# Substitutions in a nanobody designed against a PqqD family protein

The target is a PqqD family protein from Acidobacteriota, or possibly one domain of it.

Target sequence: MRPIARTNDLVVKRDTGQLYIEDVVNRKYIFLNPTSAYVWEKCDGKKDESAIAQEMGKDLGVDVSESFVSQIMNNLFAEELLVPEFM

Starting nanobody, numbered sequentially along the chain: QVQLVESGGGLVQAGGSLRLSCAASGFTISNSELWWYRQAPGKEREWVAAIIDGNGATWYADSVKGRFTISRDNAKNTVYLQMNSLKPEDTAVYYCNVSQYNSRGRLDNYWGQGTQVTVSA

Computed backbone of the complex, before any changes:
């Protein structure tokens, strides 16, 4: 529920709030638009969807739903860019 | 069959206005993140405006806030960018992007071909 952004085996290029990621293990290239990049970079093992939506709403000055963040997190999991939290 | 076609670009004097259109075919835009990007010569493509949530939440790059307005017309399946108070620094190719999740939960990104905007001093 509080995932961690994967950092291993990725080559990340940041450009104006968006990310271009090479995943060297899975041999694929992933583009993260600015909202996906924001959510990915907030995944530190301490924040769930609700916490990220709240931060995002404040940081961006817009109303951000929890379901919008959940959709992004599900995609980030499907792209293997998140790991679950561990104790 | 999926297409995005931008139009409305052109040459305009500084201080002028343009309205860009992006017509989608082969899919509907109603449940999508809607973006405008631009790319100036020798620079990386950068986002300028977005509709980021189904309830119409909009987001703007600092460089265009108060001058640009993104909107949509779901009946026409079209995204718009109203650009006012144009500056020479706004000169770029403008691209429409539609980002939507497919039935497998993956994000599909659709890009248009771009439309040139040139702002003369």
């Amino acid at each position: 529920m509080r995932p961690i952004a994967r950092t291993n085996d990725l080559v990340v290029k940041r450009d104006t709030g968006q990310l271009y990621i090479e995943d060297v293990v899975n041999r694929k290239y992933i583009f993260l638009n600015p909202t996906s990049a924001y959510v990915w970079e907030k995944c530190d093992g301490k924040k769930d969807e609700s916490a990220i939506a709240q931060e995002m709403g404040k940081d961006l000055g817009v109303d951000v739903s929890e379901s919008f963040v959940s959709q992004i997190m599900n995609n980030l999991f499907a792209e293997e860019l998140l790991v679950p939290e561990f104790m | 069959q999926v297409q995005l076609v931008e139009s409305g670009g052109g040459l305009v004097q500084a201080g002028g206005s343009l309205r860009l259109s992006c017509a989608a075919s082969g899919f509907t835009i109603s449940n999508s993140e809607l973006w405008w990007y631009r790319q100036a010569p020798g620079k990386e493509r950068e986002w300028v405006a977005a509709i980021i949530d189904g309830n119409g939440a909009t987001w703007y790059a600092d460089s265009v806030k108060g001058r640009f307005t993104i909107s949509r017309d779901n009946a026409k399946n079209t995204v718009y960018l109203q650009m006012n108070s144009l500056k020479p620094e706004d000169t770029a190719v403008y691209y429409c992007n539609v980002s939507q999740y497919n039935s497998r939960g993956r994000l599909d990104n659709y890009w248009g071909q771009g439309t040139q905007v040139t702002v003369s001093a």

All structures here are computed, so read every effect on binding as a prediction rather than a measurement.

## 1. Position 52

Glutamate in place of Ile52, in the nanobody's CDR2, is predicted to weaken binding sharply. The isoleucine rests against the target's Thr35 and Phe68, whereas the mutant has no reliable docked position. A carboxylate is probably costly to bury beside a phenyl ring. The starting design remains the current lead.

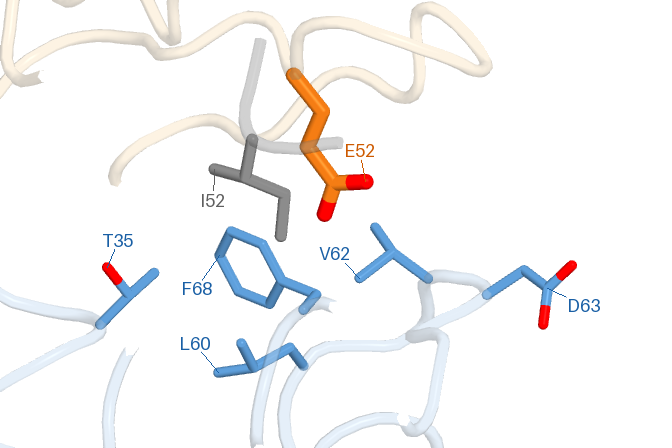
Glutamate in place of Ile52, overlaid on the earlier pose near target Thr35, Val62 and Phe68, with the old side chain gray, the new one orange and target residues blue. These views use one predicted model apiece and draw its polar contacts as dashes; the text goes by what most predictions agree on, which may be fewer bonds.

## 2. Positions 52 and 107

With threonine in place of Ile52 and proline in place of Leu107 in CDR3, predicted affinity is much lower. No convincing complex emerges. Threonine offers less nonpolar surface to the target's Thr35 and Phe68, and proline could disturb the backbone hydrogen bond from Leu107 to target Asn75. Either might be responsible, and neither is kept.

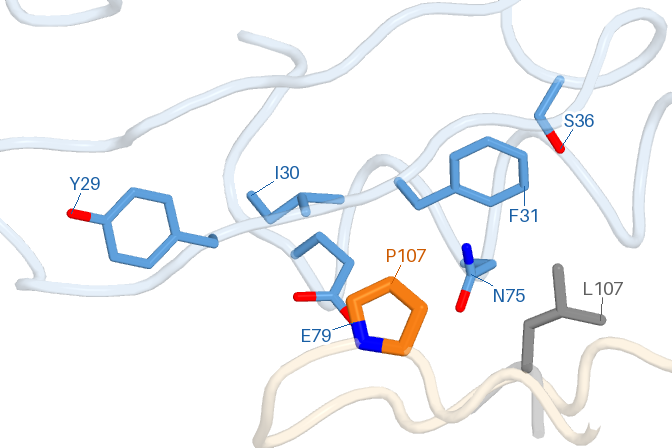
Proline in place of Leu107, overlaid on the earlier pose near target Phe31, Ser36 and Asn75.

## 3. Position 35

Leucine in place of Trp35, in CDR1, is predicted to impair binding. The indole lies across the target's Asn33, Pro34 and Thr35, and with leucine the docking becomes uncertain. Hydrophobicity alone seems insufficient where a broad, flat ring covers the surface, so the tryptophan stays.

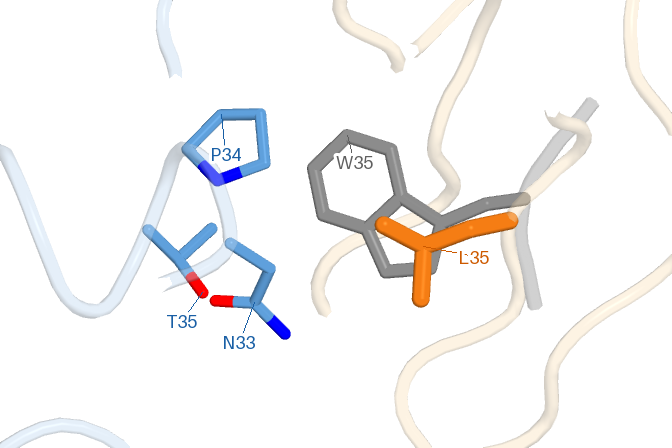
Leucine in place of Trp35, with target Asn33, Pro34 and Thr35.

## 4. Position 57

With methionine in place of Ala57, in CDR2, the modelled interface improves greatly. Alanine reaches only the target's Val62, while methionine also meets Val64 and Phe68. Its long, flexible, nonpolar side chain plausibly fills out this hydrophobic patch.

The pose shifts too. The nanobody's Tyr37 gains a hydrogen bond to the backbone of target Thr16, and its Glu44 is no longer close to the like-charged target Asp15. Its Glu33 trades packing on target Phe68 for packing on Asn33 and Thr35, and its Trp35 loses touch with Thr35. Some of the benefit may come from this rearrangement. This mutant becomes the current lead.

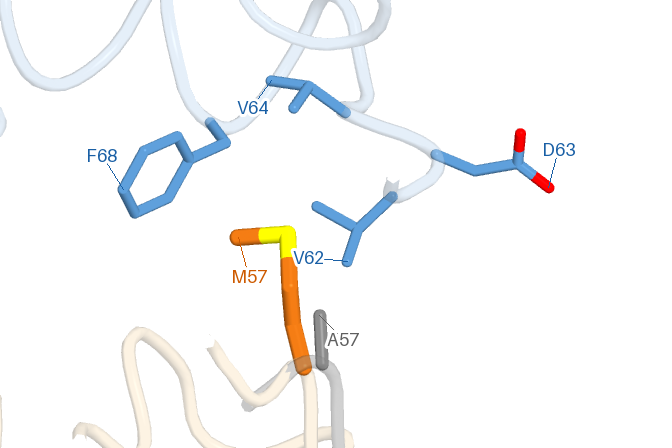
Methionine in place of Ala57, with target Val62, Val64 and Phe68.

## 5. Positions 97 and 101

A mutant with tyrosine in place of Asn97 and lysine in place of Tyr101, both in CDR3, is far less likely to bind, by the model. In the current lead, Asn97 hydrogen-bonds to target Gln18, while Tyr101 hydrogen-bonds to target Ser36 and leans on Asn75. The mutant finds no settled orientation. Added bulk at 97 or a charge replacing the ring at 101 could explain this, and both are dropped.

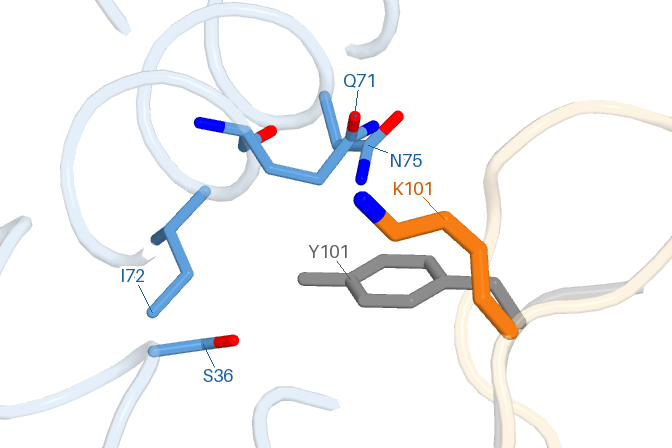
Lysine in place of Tyr101, overlaid on the earlier pose near target Ser36, Gln71, Ile72 and Asn75.

## 6. Position 35

Asparagine in place of Trp35 is predicted to impair binding severely. The tryptophan now sits against the target's Pro34, and the mutant cannot be placed with confidence. Aromatic faces stack well on proline rings, which may be why neither a small amide nor leucine can stand in. Trp35 is retained.

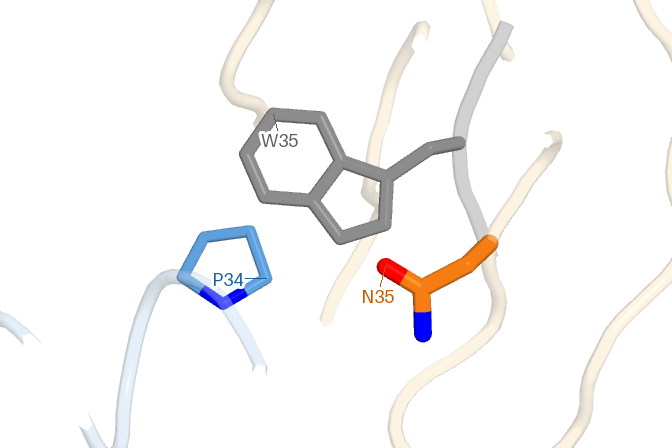
Asparagine in place of Trp35, with target Pro34.

## 7. Positions 55 and 59

Together, glycine in place of Asn55 and threonine in place of Trp59, both in CDR2, are predicted to strengthen binding. Position 55 has no consistent contact with the target before or after. Trp59 only packs against target Leu60, whereas threonine keeps that packing and adds a hydrogen bond to the Leu60 backbone. The nanobody's Ile52 meanwhile loses contact with target Phe68.

The new bond is an attractive explanation, but glycine could also ease the loop's conformation, and this pair cannot separate the two effects. Both substitutions join Met57 in the current lead.

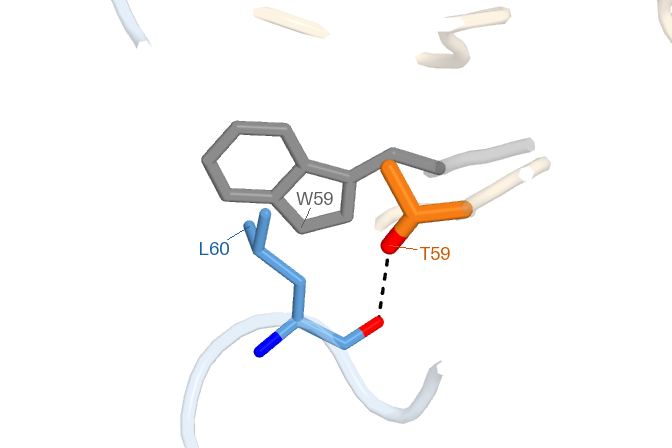
Threonine in place of Trp59, with target Leu60.

## 8. Positions 33 and 101

The modelled interface deteriorates badly with leucine in place of Glu33, in CDR1, and arginine in place of Tyr101. Glu33 hydrogen-bonds to the target's Asn33 and Thr35, including the Thr35 backbone, and Tyr101 now both bonds to and packs against target Asn75. The mutant yields no trustworthy pose. Leucine's side chain cannot form hydrogen bonds, and arginine swaps a neutral ring for a charge, so both are suspects. The current lead stands.

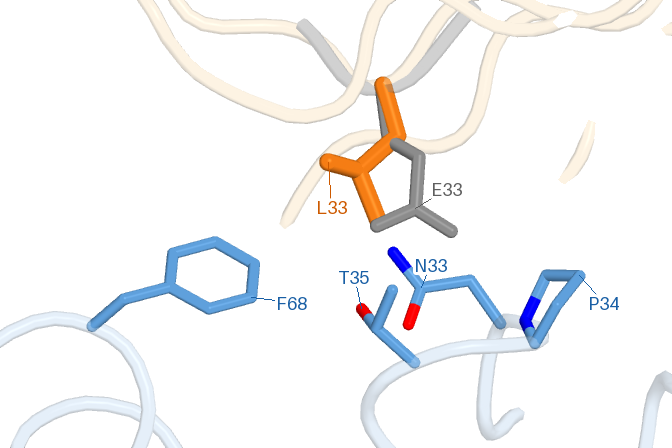
Leucine in place of Glu33, overlaid on the earlier pose near target Asn33, Thr35 and Phe68.

## 9. Position 101

Lysine in place of Tyr101, on its own, gives a much lower predicted affinity. The tyrosine's hydrogen bond and packing with target Asn75 give way to an ill-defined complex. Lysine can donate hydrogen bonds, so the trouble more likely lies in its charge or its lack of a rigid ring. This substitution alone could account for mutant 5, and it is set aside.

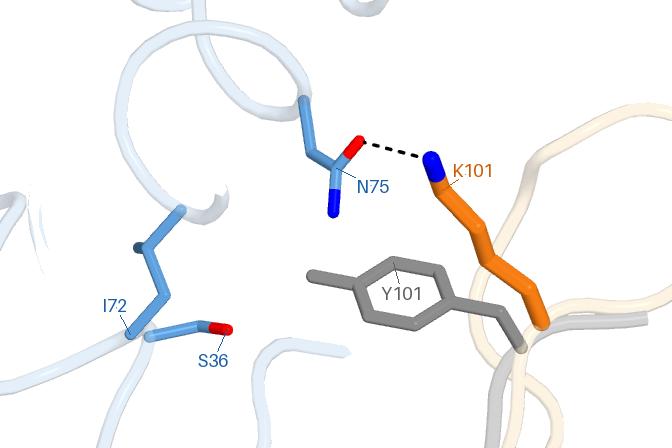
Lysine in place of Tyr101, with target Ser36, Ile72 and Asn75.

## 10. Positions 53 and 97

Combining glycine in place of Asp53, in CDR2, with leucine in place of Asn97 is predicted to weaken binding greatly. Asp53 lies against target Phe68, and Asn97 bonds to target Gln18. Glycine removes the first side chain, leucine removes the polar group of the second, and the model no longer settles on a pose. The blame cannot be divided, and neither goes forward.

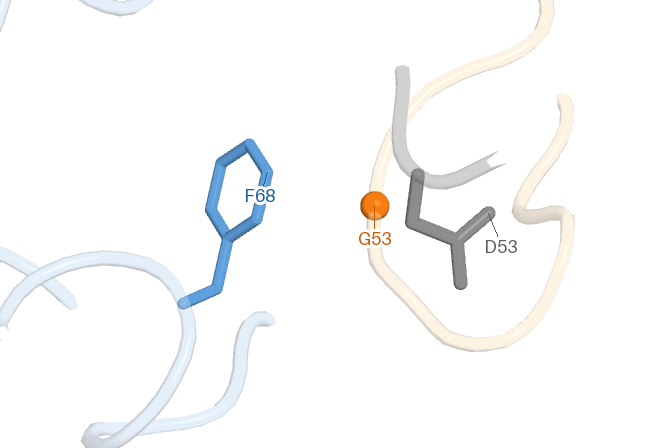
Glycine in place of Asp53, overlaid on the earlier pose near target Phe68.

## 11. Position 59

Tryptophan in place of Thr59 restores the starting residue, and predicted affinity is far lower. The ring still touches target Leu60, and the nanobody's Ile52 regains target Phe68, but the hydrogen bond to the Leu60 backbone disappears. Since Gly55 is unchanged, this isolates the value of threonine, probably through that bond. It does not show whether glycine helps by itself. Thr59 stays.

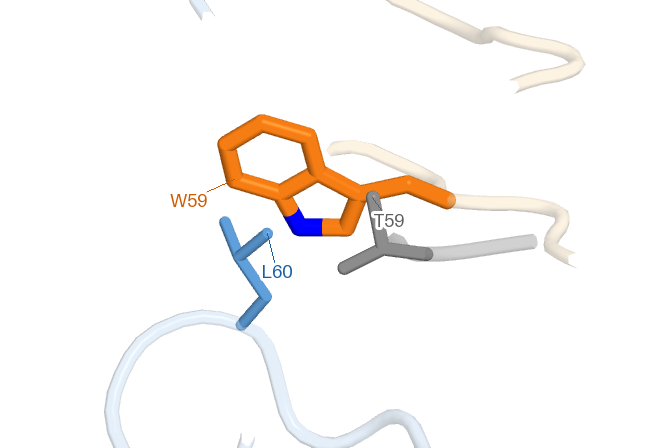
Tryptophan in place of Thr59, with target Leu60.

## 12. Positions 53 and 107

With serine in place of Asp53 and phenylalanine in place of Leu107, the nanobody is much less likely to bind, by the model. In the current lead, Asp53 touches target Phe68 and Leu107 nestles against target Phe31, Leu32 and Asn33. The mutant's placement is unreliable. Serine may be too short or phenylalanine too bulky, but neither is isolated here. Both are discarded.

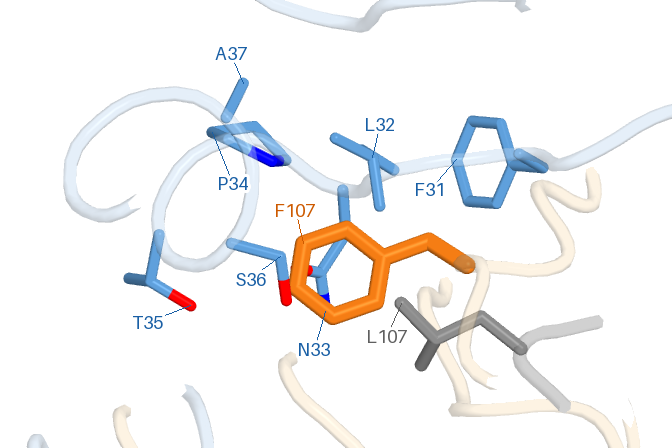
Phenylalanine in place of Leu107, overlaid on the earlier pose near target Phe31, Leu32 and Asn33.

## 13. Positions 58 and 106

Phenylalanine in place of Thr58, in CDR2, and valine in place of Arg106, in CDR3, leave predicted affinity about the same. Either residue at 58 only grazes target Val62. Arg106 forms a salt bridge with target Glu79 but also sits near the positive Lys28. Valine loses both interactions and merely brushes Glu79, so an attraction and a repulsion may cancel. The nanobody's Ile52 also regains target Phe68. The current lead is unchanged.

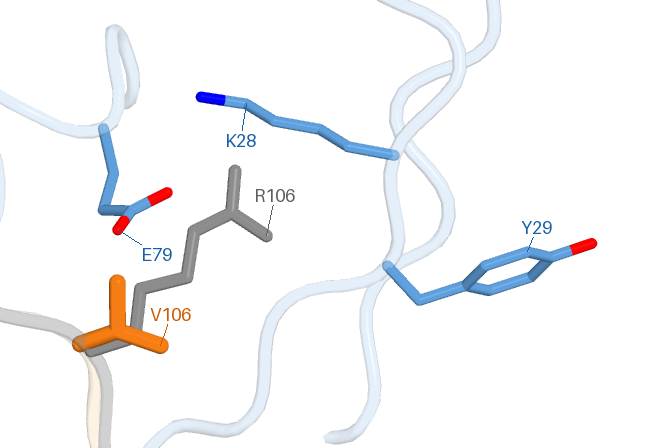
Valine in place of Arg106, with target Lys28 and Glu79.

## 14. Positions 33 and 99

Proline in place of Glu33, paired with aspartate in place of Ser99 in CDR3, is predicted to impair binding heavily. Both original residues hydrogen-bond to and pack against target Asn33, and Glu33 also holds target Thr35. No dependable pose remains. Proline strips out bonding groups while aspartate brings a charge into the same network, so either could be at fault. The pair is not adopted.

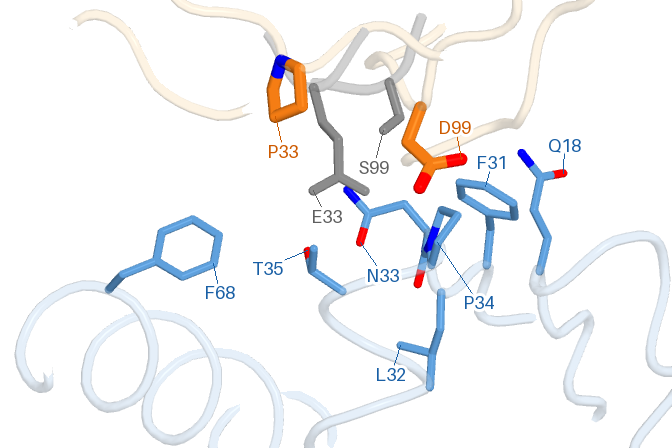
Proline in place of Glu33 and aspartate in place of Ser99, overlaid on the earlier pose near target Phe31, Asn33 and Thr35.

## 15. Position 107

With tyrosine in place of Leu107, the modelled interface deteriorates. Tyrosine keeps the packing on target Phe31 and Asn33, reaches Ser36, and hydrogen-bonds to Ser36 and Asn75. However, it gives up target Leu32, and the nanobody's Glu33 stops packing on target Asn33. The extra hydrogen bonds apparently do not make up for leucine's fit, so Leu107 remains.

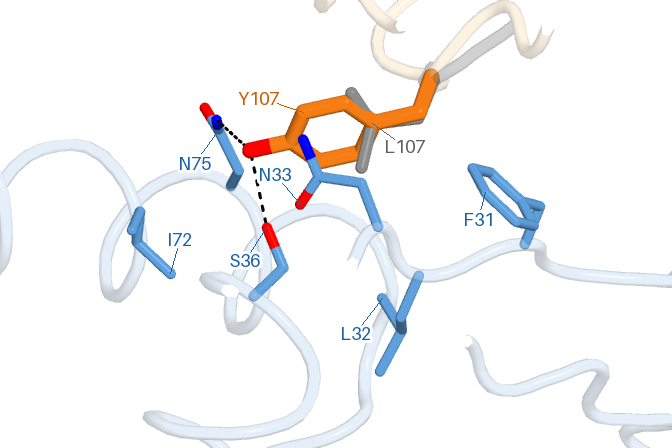
Tyrosine in place of Leu107, with target Phe31, Leu32, Asn33, Ser36 and Asn75.

## 16. Position 52

Threonine in place of Ile52, this time alone, is predicted to weaken binding drastically. Isoleucine packs against target Thr35, and with threonine the docking is unresolved. Both residues are beta-branched, so branching is evidently not enough. Taken with the glutamate mutant, this suggests a need for a sizeable nonpolar side chain. Ile52 is kept.

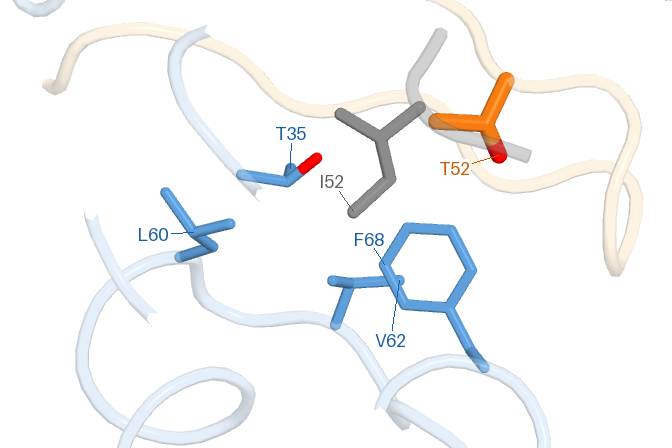
Threonine in place of Ile52, overlaid on the earlier pose near target Thr35, Leu60, Val62 and Phe68.

## 17. Position 33

Predicted affinity is far lower with proline in place of Glu33 as the only substitution. Proline cannot reproduce glutamate's hydrogen bonds to target Asn33 and Thr35, it may also distort the nanobody's backbone, and no credible complex results. It would suffice to explain mutant 14, leaving the effect of aspartate at 99 unknown. Glu33 stays.

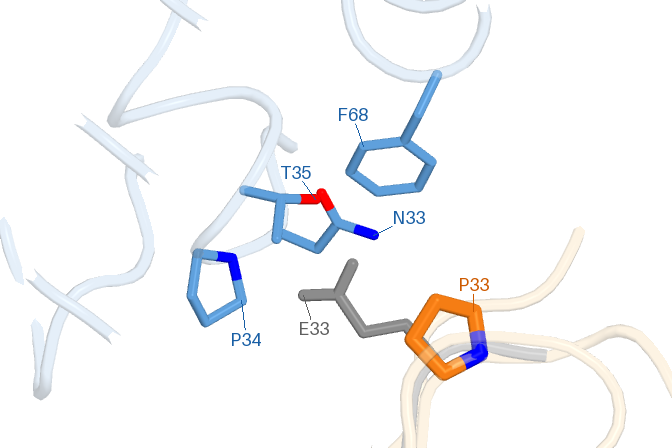
Proline in place of Glu33, overlaid on the earlier pose near target Asn33, Pro34 and Thr35.

## 18. Position 101

Histidine in place of Tyr101 makes little difference to predicted binding. Like tyrosine, it hydrogen-bonds to target Asn75 and packs against it. Set beside the lysine result, this suggests that the site suits a polar, largely uncharged aromatic ring. With no clear gain, the current lead keeps tyrosine.

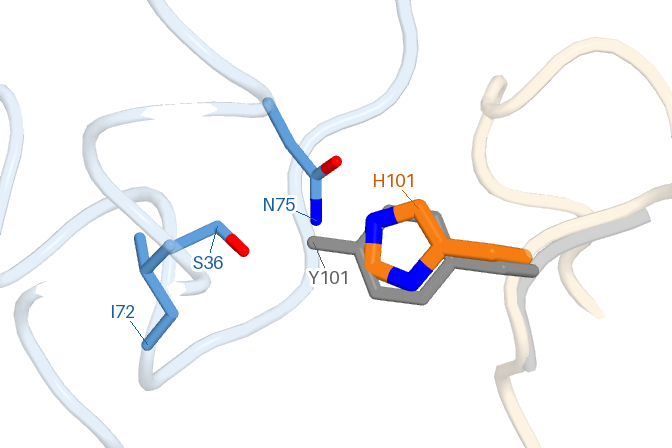
Histidine in place of Tyr101, with target Ser36, Ile72 and Asn75.

## 19. Positions 33 and 107

Glutamine in place of Glu33 and isoleucine in place of Leu107 make the nanobody far less likely to bind, by the model. Both look conservative, yet the mutant has no well-defined pose. Glutamine turns one acceptor into a donor beside target Asn33 and Thr35, while isoleucine moves a branch point beside target Phe31 and Leu32. The contacts cannot say which matters, and neither is carried forward.

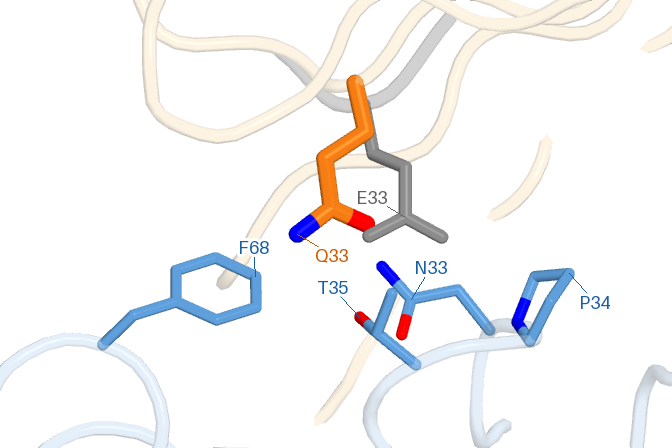
Glutamine in place of Glu33, overlaid on the earlier pose near target Asn33, Pro34 and Thr35.

## The best design and what this target wants

The best design overall is mutant 7, with glycine in place of Asn55, methionine in place of Ala57 and threonine in place of Trp59. Its interface is confidently modelled, and it is predicted to bind far better than the starting nanobody.

Final sequence: QVQLVESGGGLVQAGGSLRLSCAASGFTISNSELWWYRQAPGKEREWVAAIIDGGGMTTYADSVKGRFTISRDNAKNTVYLQMNSLKPEDTAVYYCNVSQYNSRGRLDNYWGQGTQVTVSA

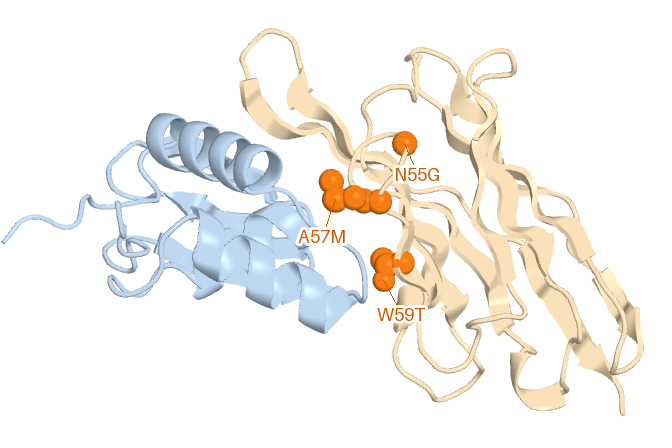
The whole final complex, with the target pale blue, the nanobody pale orange and the side chains that differ from the start as orange spheres.

The predictions favor a closely matched surface around the target's Phe31 to Thr35. On the nanobody, that means glutamate at 33 for hydrogen bonds to Asn33 and Thr35, a broad aromatic ring at 35 over Pro34, a nonpolar isoleucine at 52 against Thr35, and leucine at 107 against Phe31 and Leu32.

The predicted gains lie in CDR2. A long hydrophobic side chain at 57 suits the target's Val62, Val64 and Phe68, and a small hydrogen-bonding one at 59 suits the Leu60 backbone. In CDR3, tyrosine or histidine at 101 suits target Asn75. The nanobody's Asp53, Asn97 and Ser99 also make contacts, but they change only in pairs, so their individual importance is unresolved. Positions 58 and 106 appear tolerant, at least when changed together.

The predictions argue against polar or charged residues at 52, smaller non-aromatic ones at 35, proline at 33, tryptophan at 59, lysine at 101 and tyrosine at 107, where even added hydrogen bonds come with weaker predicted binding.